Client: The target is the UPF0735 ACT domain-containing protein DIW34_00350 from Lachnospiraceae.

Target sequence: MSNPSEYFVVRTKALPEVLKKVVEVKRLLEAEKGLSVAEAADRVGISRSSFYKYKEDILPFYDNSKGKTITLIVQMRDVLGNLAKICSTVSSYNANILTIHQSIPINGIATLTLSIEVREDTSDINAMIHEIEALPNIQYVKILAQESMPG

Starting minibinder sequence: GRRERAVREVFAMLQAVVEDIRDNNPESRVGLARQRVALKRFMAEYPDDESLYDLAEALLPMAEKALRQ

In silico complex, binder last:
């Protein structure tokens, strides 16, 4: 059934070149503090209008087959209730929490920092993140880093 | 008060469970077994506080899975 929020996963080589360039512009902007969208888009070879058209519609895929660590920042209200749901969700996808740090709630709002181990038996990481984002009273979820596990 | 202490207690148990799963050594496995007992006791003490109960309940399967491995 069609849904405005529906997502598909495709291999990079199946993407139109413009979408690959949108991702590259996003990477440049994250890597170079103070770089403007106009400058980044020009370097990569797309228009600003193309970048803005697609920038919210394409996201990197986090491959759970590589034994990677993912760090999430979650800002939320109803900290205890959501923390329980987050722990249950991560466990249901067979991922391991490696570290968890939660700020003292101020007016019911807290920031949770999670480091999560992606294992061979971990289910769809992107689905896990979207399920967390969909929880009531989640203000936002930001993915900070994806690193290979030390050998 | 009492609830504030309970919140700190369940967060401490969360940290202990996470650390013991990560460390995965004989002492951490003893710790996980202790945390299972402590979590069940905590749930029995706060059966009507949904947030506290649910967080403790979510930690049990994490600890149990780690102990089976």
């Amino acid at each position: 059934m069609s849904n405005p929020s529906e997502y598909f996963v495709v291999r990079t080589k199946a993407l139109p070149e413009v979408l690959k360039k949108v991702v590259e512009v996003k990477r440049l902007l994250e890597a170079e503090k103070g770089l403007s969208v106009a400058e980044a888009a020009d370097r990569v070879g797309i228009s600003r209008s193309s970048f803005y058209k697609y920038k919210e519609d394409i996201l990197p895929f986090y491959d759970n087959s590589k034994g990677k660590t993912i760090t999430l920042i979650v800002q939320m209200r109803d900290v205890l209730g959501n923390l329980a749901k987050i722990c249950s969700t991560v466990s249901s996808y067979n991922a391991n929490i490696l570290t968890i740090h939660q700020s003292i709630p101020i007016n019911g709002i807290a920031t949770l920092t999670l480091s999560i181990e992606v294992r061979e038996d971990t289910s769809d990481i992107n689905a896990m993140i979207h399920e967390i984002e969909a929880l009531p009273n989640i203000q936002y979820v930001k993915i900070l880093a994806q690193e290979s596990m030390p050998g | 008060g009492r609830r504030e202490r309970a919140v700190r207690e369940v967060f401490a148990m969360l940290q202990a469970v996470v650390e013991d799963i990560r460390d995965n050594n004989p002492e951490s496995r003893v710790g996980l077994a202790r945390q299972r007992v402590a979590l069940k006791r905590f749930m029995a003490e706060y059966p009507d506080d949904e947030s506290l109960y649910d967080l403790a309940e979510a930690l049990l399967p994490m600890a149990e899975k780690a102990l089976r491995q």

Consultant: All structures and outcomes here are computed predictions, with no experimental confirmation.

Client: The first step changes Gln15 to Met, in the binder's first helix. What happens?

Consultant: The predicted effect is strongly negative. Gln15 hydrogen-bonds to the backbone of target Ile100, while the mutant has no reliable placement on the target. Methionine is similar in length but lacks the amide, so losing that bond is the likely cause.

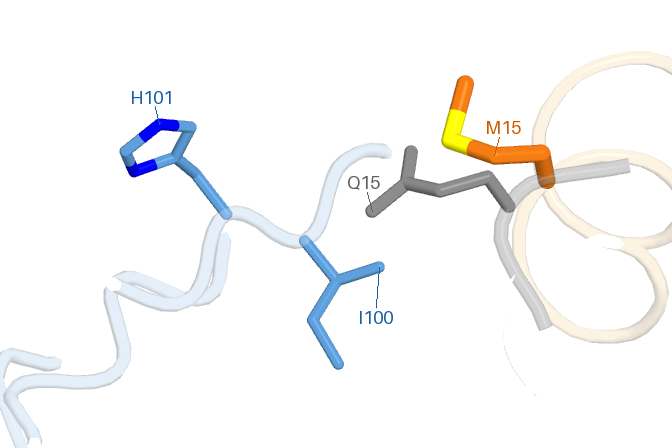
Gln15 to Met, overlaid on the earlier pose near target Ile100 and His101, with the old side chain gray, the new one orange and target residues blue. These views use one predicted model apiece and draw its polar contacts as dashes; the text goes by what most predictions agree on, which may be fewer bonds.

Client: What about its neighbor, Leu14 to Glu?

Consultant: This is a far poorer predicted binder. Leu14 rests against target Leu83 and Ile100, and with glutamate no convincing complex forms. Burying a charge between those hydrophobic side chains is probably too costly.

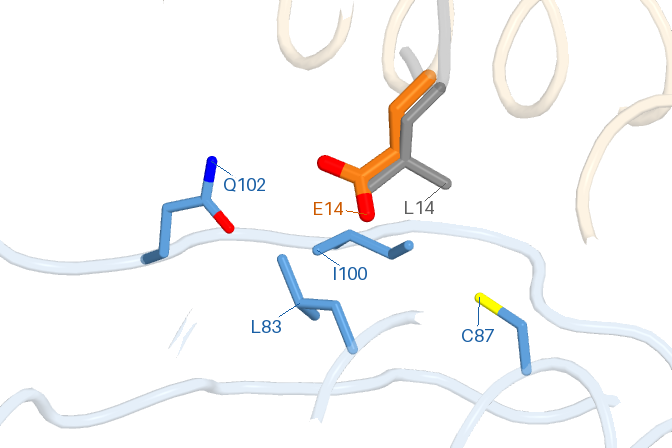
Leu14 to Glu, with target Leu83, Cys87, Ile100 and Gln102.

Client: And Leu55 to Trp, in the binder's third helix?

Consultant: The modelled interface deteriorates sharply. Leucine fits against target Leu83 and Ala84, whereas the tryptophan variant cannot be placed with confidence. Both residues are hydrophobic, which suggests the large ring lacks room.

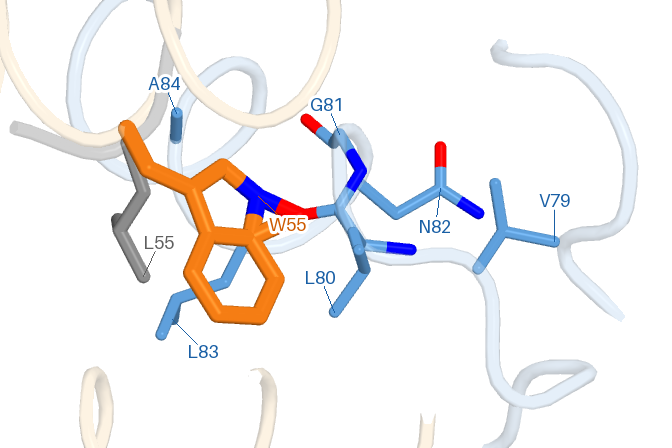
Leu55 to Trp, with target residues Val79 through Ala84.

Client: How does the binder fare with Arg22 to Glu and Leu52 to Phe together?

Consultant: It becomes a much poorer predicted binder, with no dependable pose. In the first helix, Arg22 lies against target Leu98 and hydrogen-bonds to its backbone; in the third, Leu52 only grazes target Leu80. Glutamate cannot replace arginine as a hydrogen-bond donor, but either mutation could be responsible.

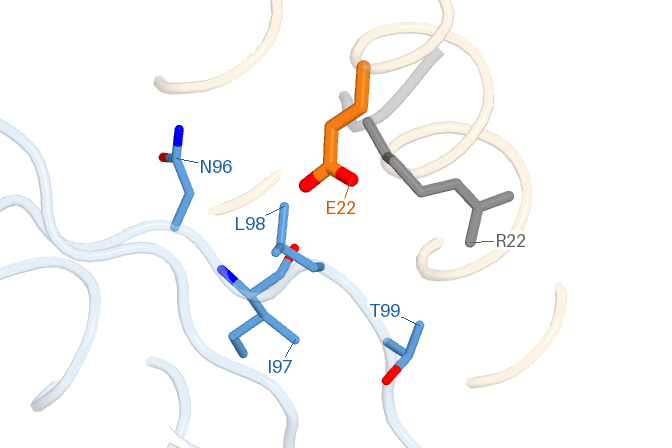
Arg22 to Glu, overlaid on the earlier pose beside target Asn96, Ile97, Leu98 and Thr99.

Client: What does Phe11 to Ala do in the first helix?

Consultant: Its predicted effect is heavily negative. The ring contacts target Leu80, Leu83 and Gln102, and without it the binder's position becomes uncertain. Alanine is presumably too short to reach them.

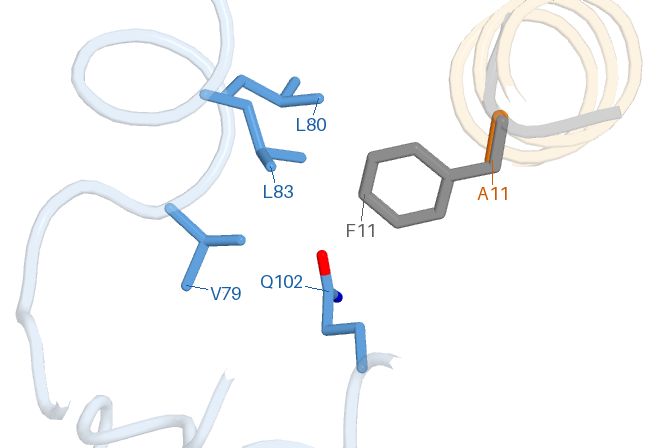
Phe11 to Ala, with target Val79, Leu80, Leu83 and Gln102.

Client: Suppose the only mutation is Leu52 to Ile?

Consultant: The modelled interface deteriorates badly, leaving no trustworthy pose. Leucine's faint contact with target Leu80 doesn't explain so large an effect. Isoleucine branches next to the backbone and may disturb the binder's third helix.

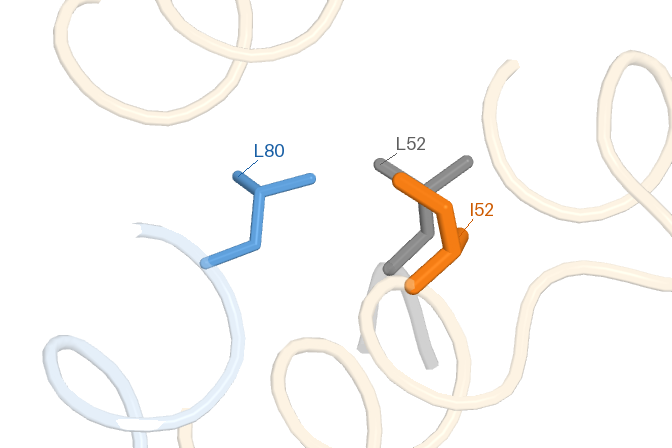
Leu52 to Ile, beside target Leu80.

Client: The next step pairs Arg3 to Val with Val18 to Ala, both in the first helix.

Consultant: That gives a far poorer predicted binder, without a credible docked position. Arg3 hardly reaches target Leu80, while Val18 sits against target Ile97 and Leu98. Shrinking Val18 could leave a gap in that hydrophobic contact, though this step cannot separate the two mutations.

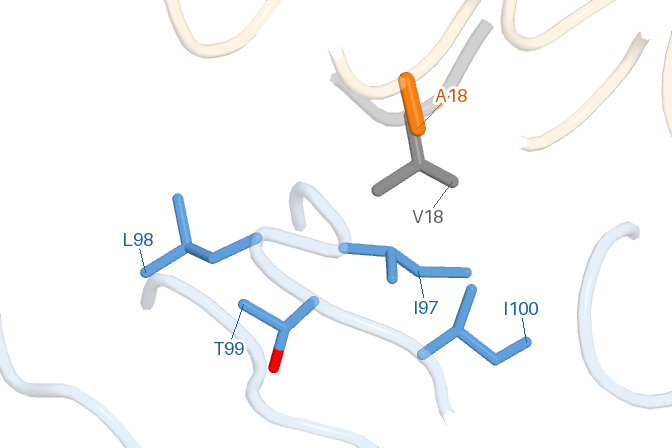
Val18 to Ala, overlaid on the earlier pose near target Ile97, Leu98, Thr99 and Ile100.

Client: What comes of Glu19 to Arg, on the same helix?

Consultant: The predicted effect is positive, and Arg19 enters the working design. Neither side chain makes a lasting contact with the target, so contacts offer no explanation. Reversing the charge might help through longer-range electrostatics or interactions within the binder.

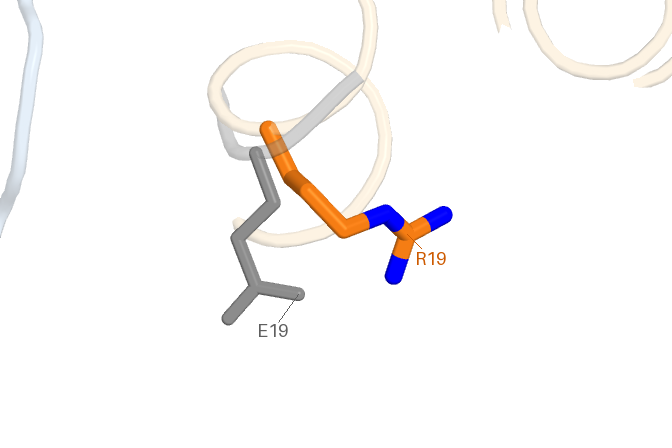
Glu19 to Arg, with no target residue near enough to be drawn.

Client: On that background, what about Phe11 to Ile plus Gln15 to Leu?

Consultant: The modelled interface deteriorates severely. In the working design, Phe11 leans on target Leu80 and Leu83, and Gln15 bonds to the backbone of target Ile100; the double mutant has no reliable pose. Leucine, like methionine earlier, cannot make that side-chain bond. This may suffice to explain the result, so the effect of Ile11 remains unknown.

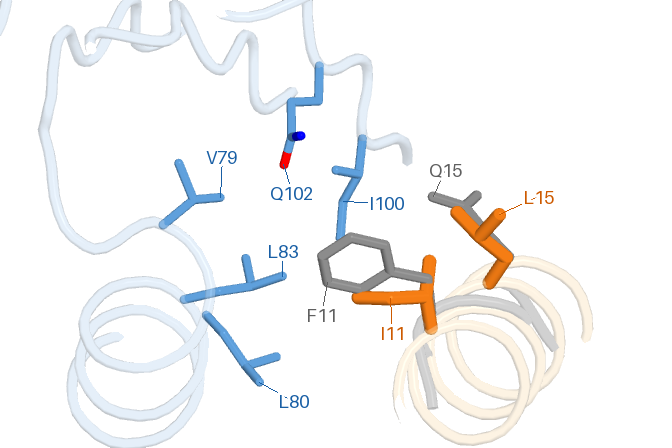
Phe11 to Ile and Gln15 to Leu, with target Leu80, Leu83, Ile100 and Gln102.

Client: And Arg5 to Ala in the first helix, with Ser51 to Gly in the third?

Consultant: The pair makes a better predicted binder, and both join the working design. Position 5 has no persistent target contact before or after. Ser51 rests on target Leu80, which glycine only brushes. A lighter contact doesn't readily explain the gain, and neither mutation can be credited alone.

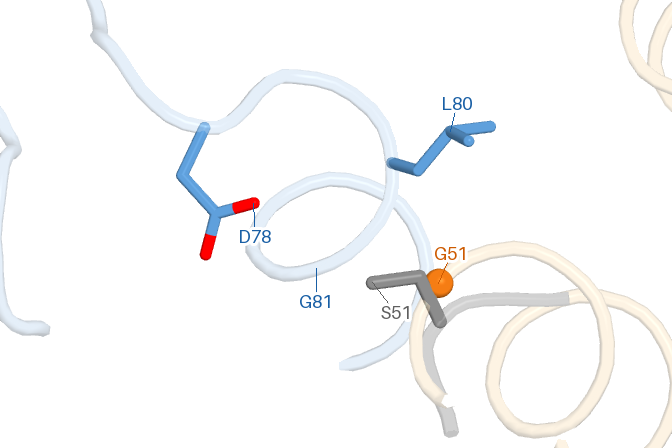
Ser51 to Gly, with target Asp78, Leu80 and Gly81.

Client: How does Arg22 to Tyr turn out?

Consultant: The predicted effect is strongly negative. Tyrosine still lies against target Leu98, but arginine's hydrogen bond to that residue's backbone disappears. Packing alone seems insufficient here, which also fits the earlier pair containing glutamate.

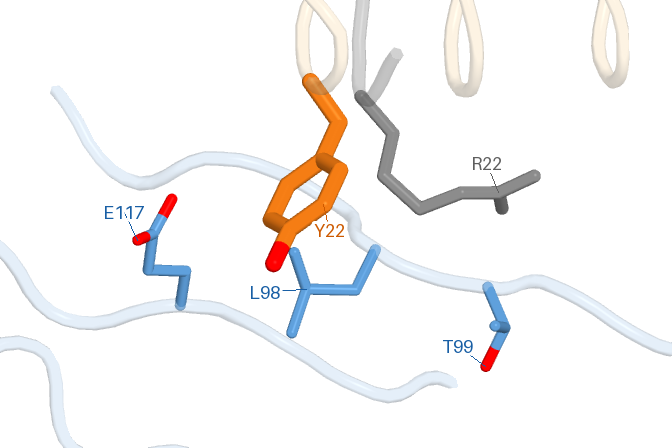
Arg22 to Tyr, with target Leu98, Thr99 and Glu117.

Client: What about Leu59 to Ile, in the third helix?

Consultant: It yields a much poorer predicted binder. Leu59 only skims target Cys87, yet the mutant cannot be placed convincingly, so direct contact explains little. As at binder position 52, altered branching may upset the helix or its packing within the binder.

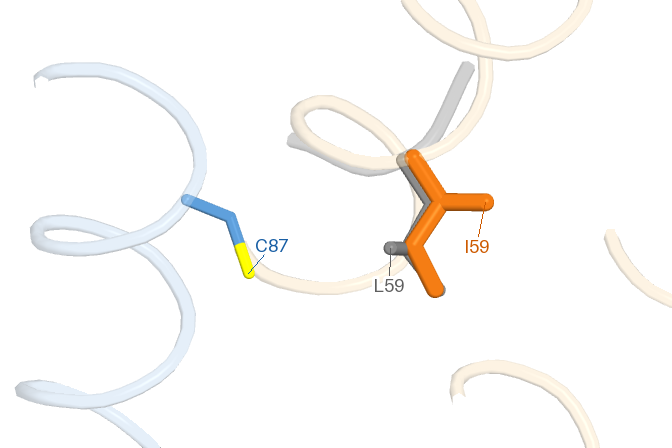
Leu59 to Ile, beside target Cys87.

Client: And one residue earlier, Ala58 to Gly?

Consultant: The modelled interface deteriorates greatly. Alanine's methyl group meets target Ala84, while glycine keeps no stable contact. Binder Leu52, which packs against target Leu80 in the current working design, loses that contact too. Glycine may therefore both remove a snug fit and loosen the helix.

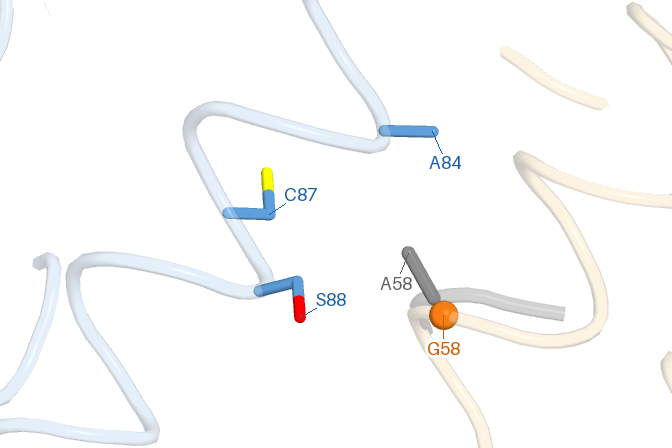
Ala58 to Gly, with target Ala84, Cys87 and Ser88.

Client: What happens with Leu52 to Trp?

Consultant: The predicted effect is negative. Tryptophan keeps the contact with target Leu80, binder Val7 gains one with the same residue, and binder Lys65 adds a hydrogen bond to the backbone of target Ser91. These additions don't account for the decline; perhaps the bulky ring strains the fit.

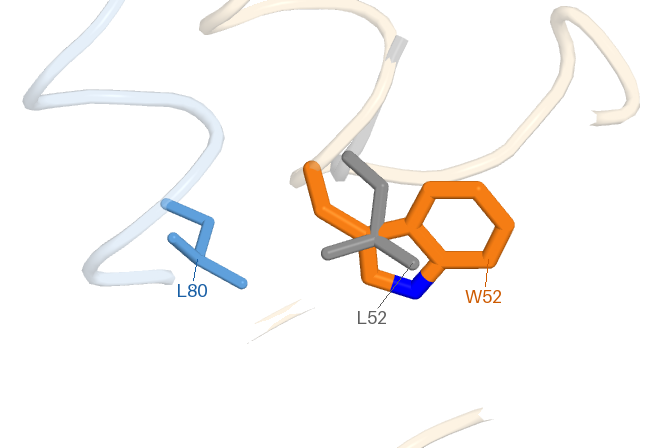
Leu52 to Trp, beside target Leu80.

Client: How about Leu14 to Val, combined with Met62 to Ile in the third helix?

Consultant: The combination is a poorer predicted binder. Valine scarcely reaches target Leu83 and Ile100, where leucine sits firmly. Meanwhile Ile62 settles against target Cys87 and Ser91, which methionine only grazes, along with target Ile97. The loss at position 14 plausibly outweighs that closer fit, although neither mutation is tested alone.

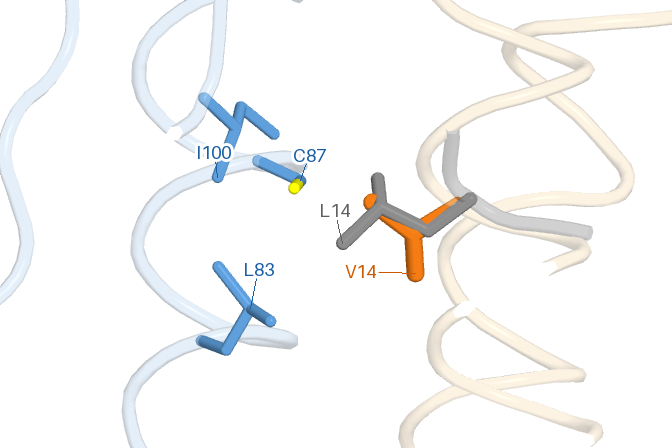
Leu14 to Val, with target Leu83, Cys87 and Ile100.

Client: What does Phe11 to Lys do?

Consultant: The modelled interface improves, and the working design takes Lys11. The ring's packing against target Leu80, Leu83 and Gln102 gives way to a hydrogen bond with Gln102, while binder Val7 now meets target Leu80. Given the alanine result, this position seems to need reach, which a long polar side chain can supply without a ring.

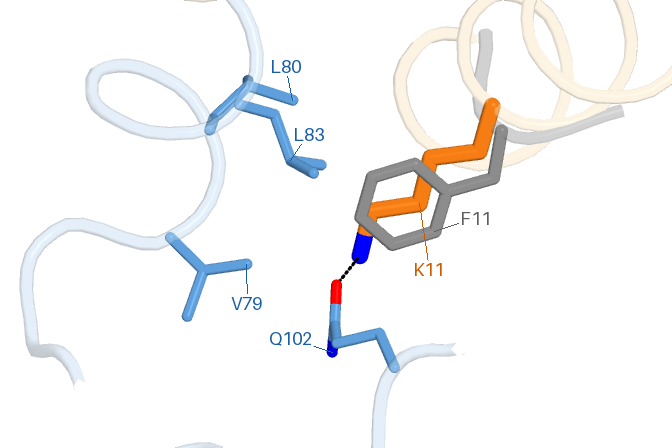
Phe11 to Lys, with target Val79, Leu80, Leu83 and Gln102.

Client: Which design is best overall?

Consultant: The one carrying Arg5 to Ala, Phe11 to Lys, Glu19 to Arg and Ser51 to Gly. It is a far better predicted binder than the start, with a confidently modelled interface.

Final sequence: GRREAAVREVKAMLQAVVRDIRDNNPESRVGLARQRVALKRFMAEYPDDEGLYDLAEALLPMAEKALRQ

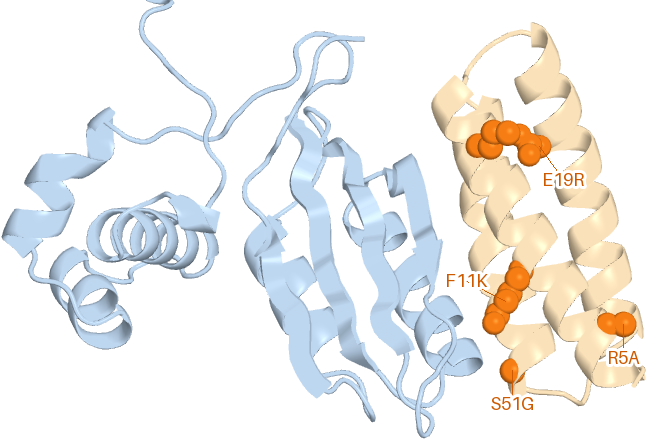
The whole final complex, with the target pale blue, the binder pale orange and side chains that differ from the start as orange spheres.

Client: So what does this target want from a binder?

Consultant: The predictions favor closely fitted hydrophobic side chains on two helices. From the binder's first helix, Val7 meets target Leu80, Leu14 covers target Leu83 and Ile100, and Val18 covers target Ile97 and Leu98. From the third, Leu55 fits target Leu83 and Ala84, and the small Ala58 also meets Ala84.

Around these, they favor long polar side chains that form hydrogen bonds: binder Gln15 and Arg22 to the target backbone at Ile100 and Leu98 respectively, and binder Lys11 to target Gln102. Binder Lys65 also bonds to target Asn94, though no step tests its importance. Arg19 and the Ala5 and Gly51 pair are favored in the binder for reasons the contacts leave open.

The predictions argue against losing the bonds to the target backbone, putting an acidic residue at binder position 14, using tryptophan at 52 or 55, and trimming position 11 to alanine or 58 to glycine. Shortening 14 or 18 looks unfavorable too, on the evidence of paired mutations only. At 52 and 59 they favor leucine over isoleucine, even where contact with the target is slight.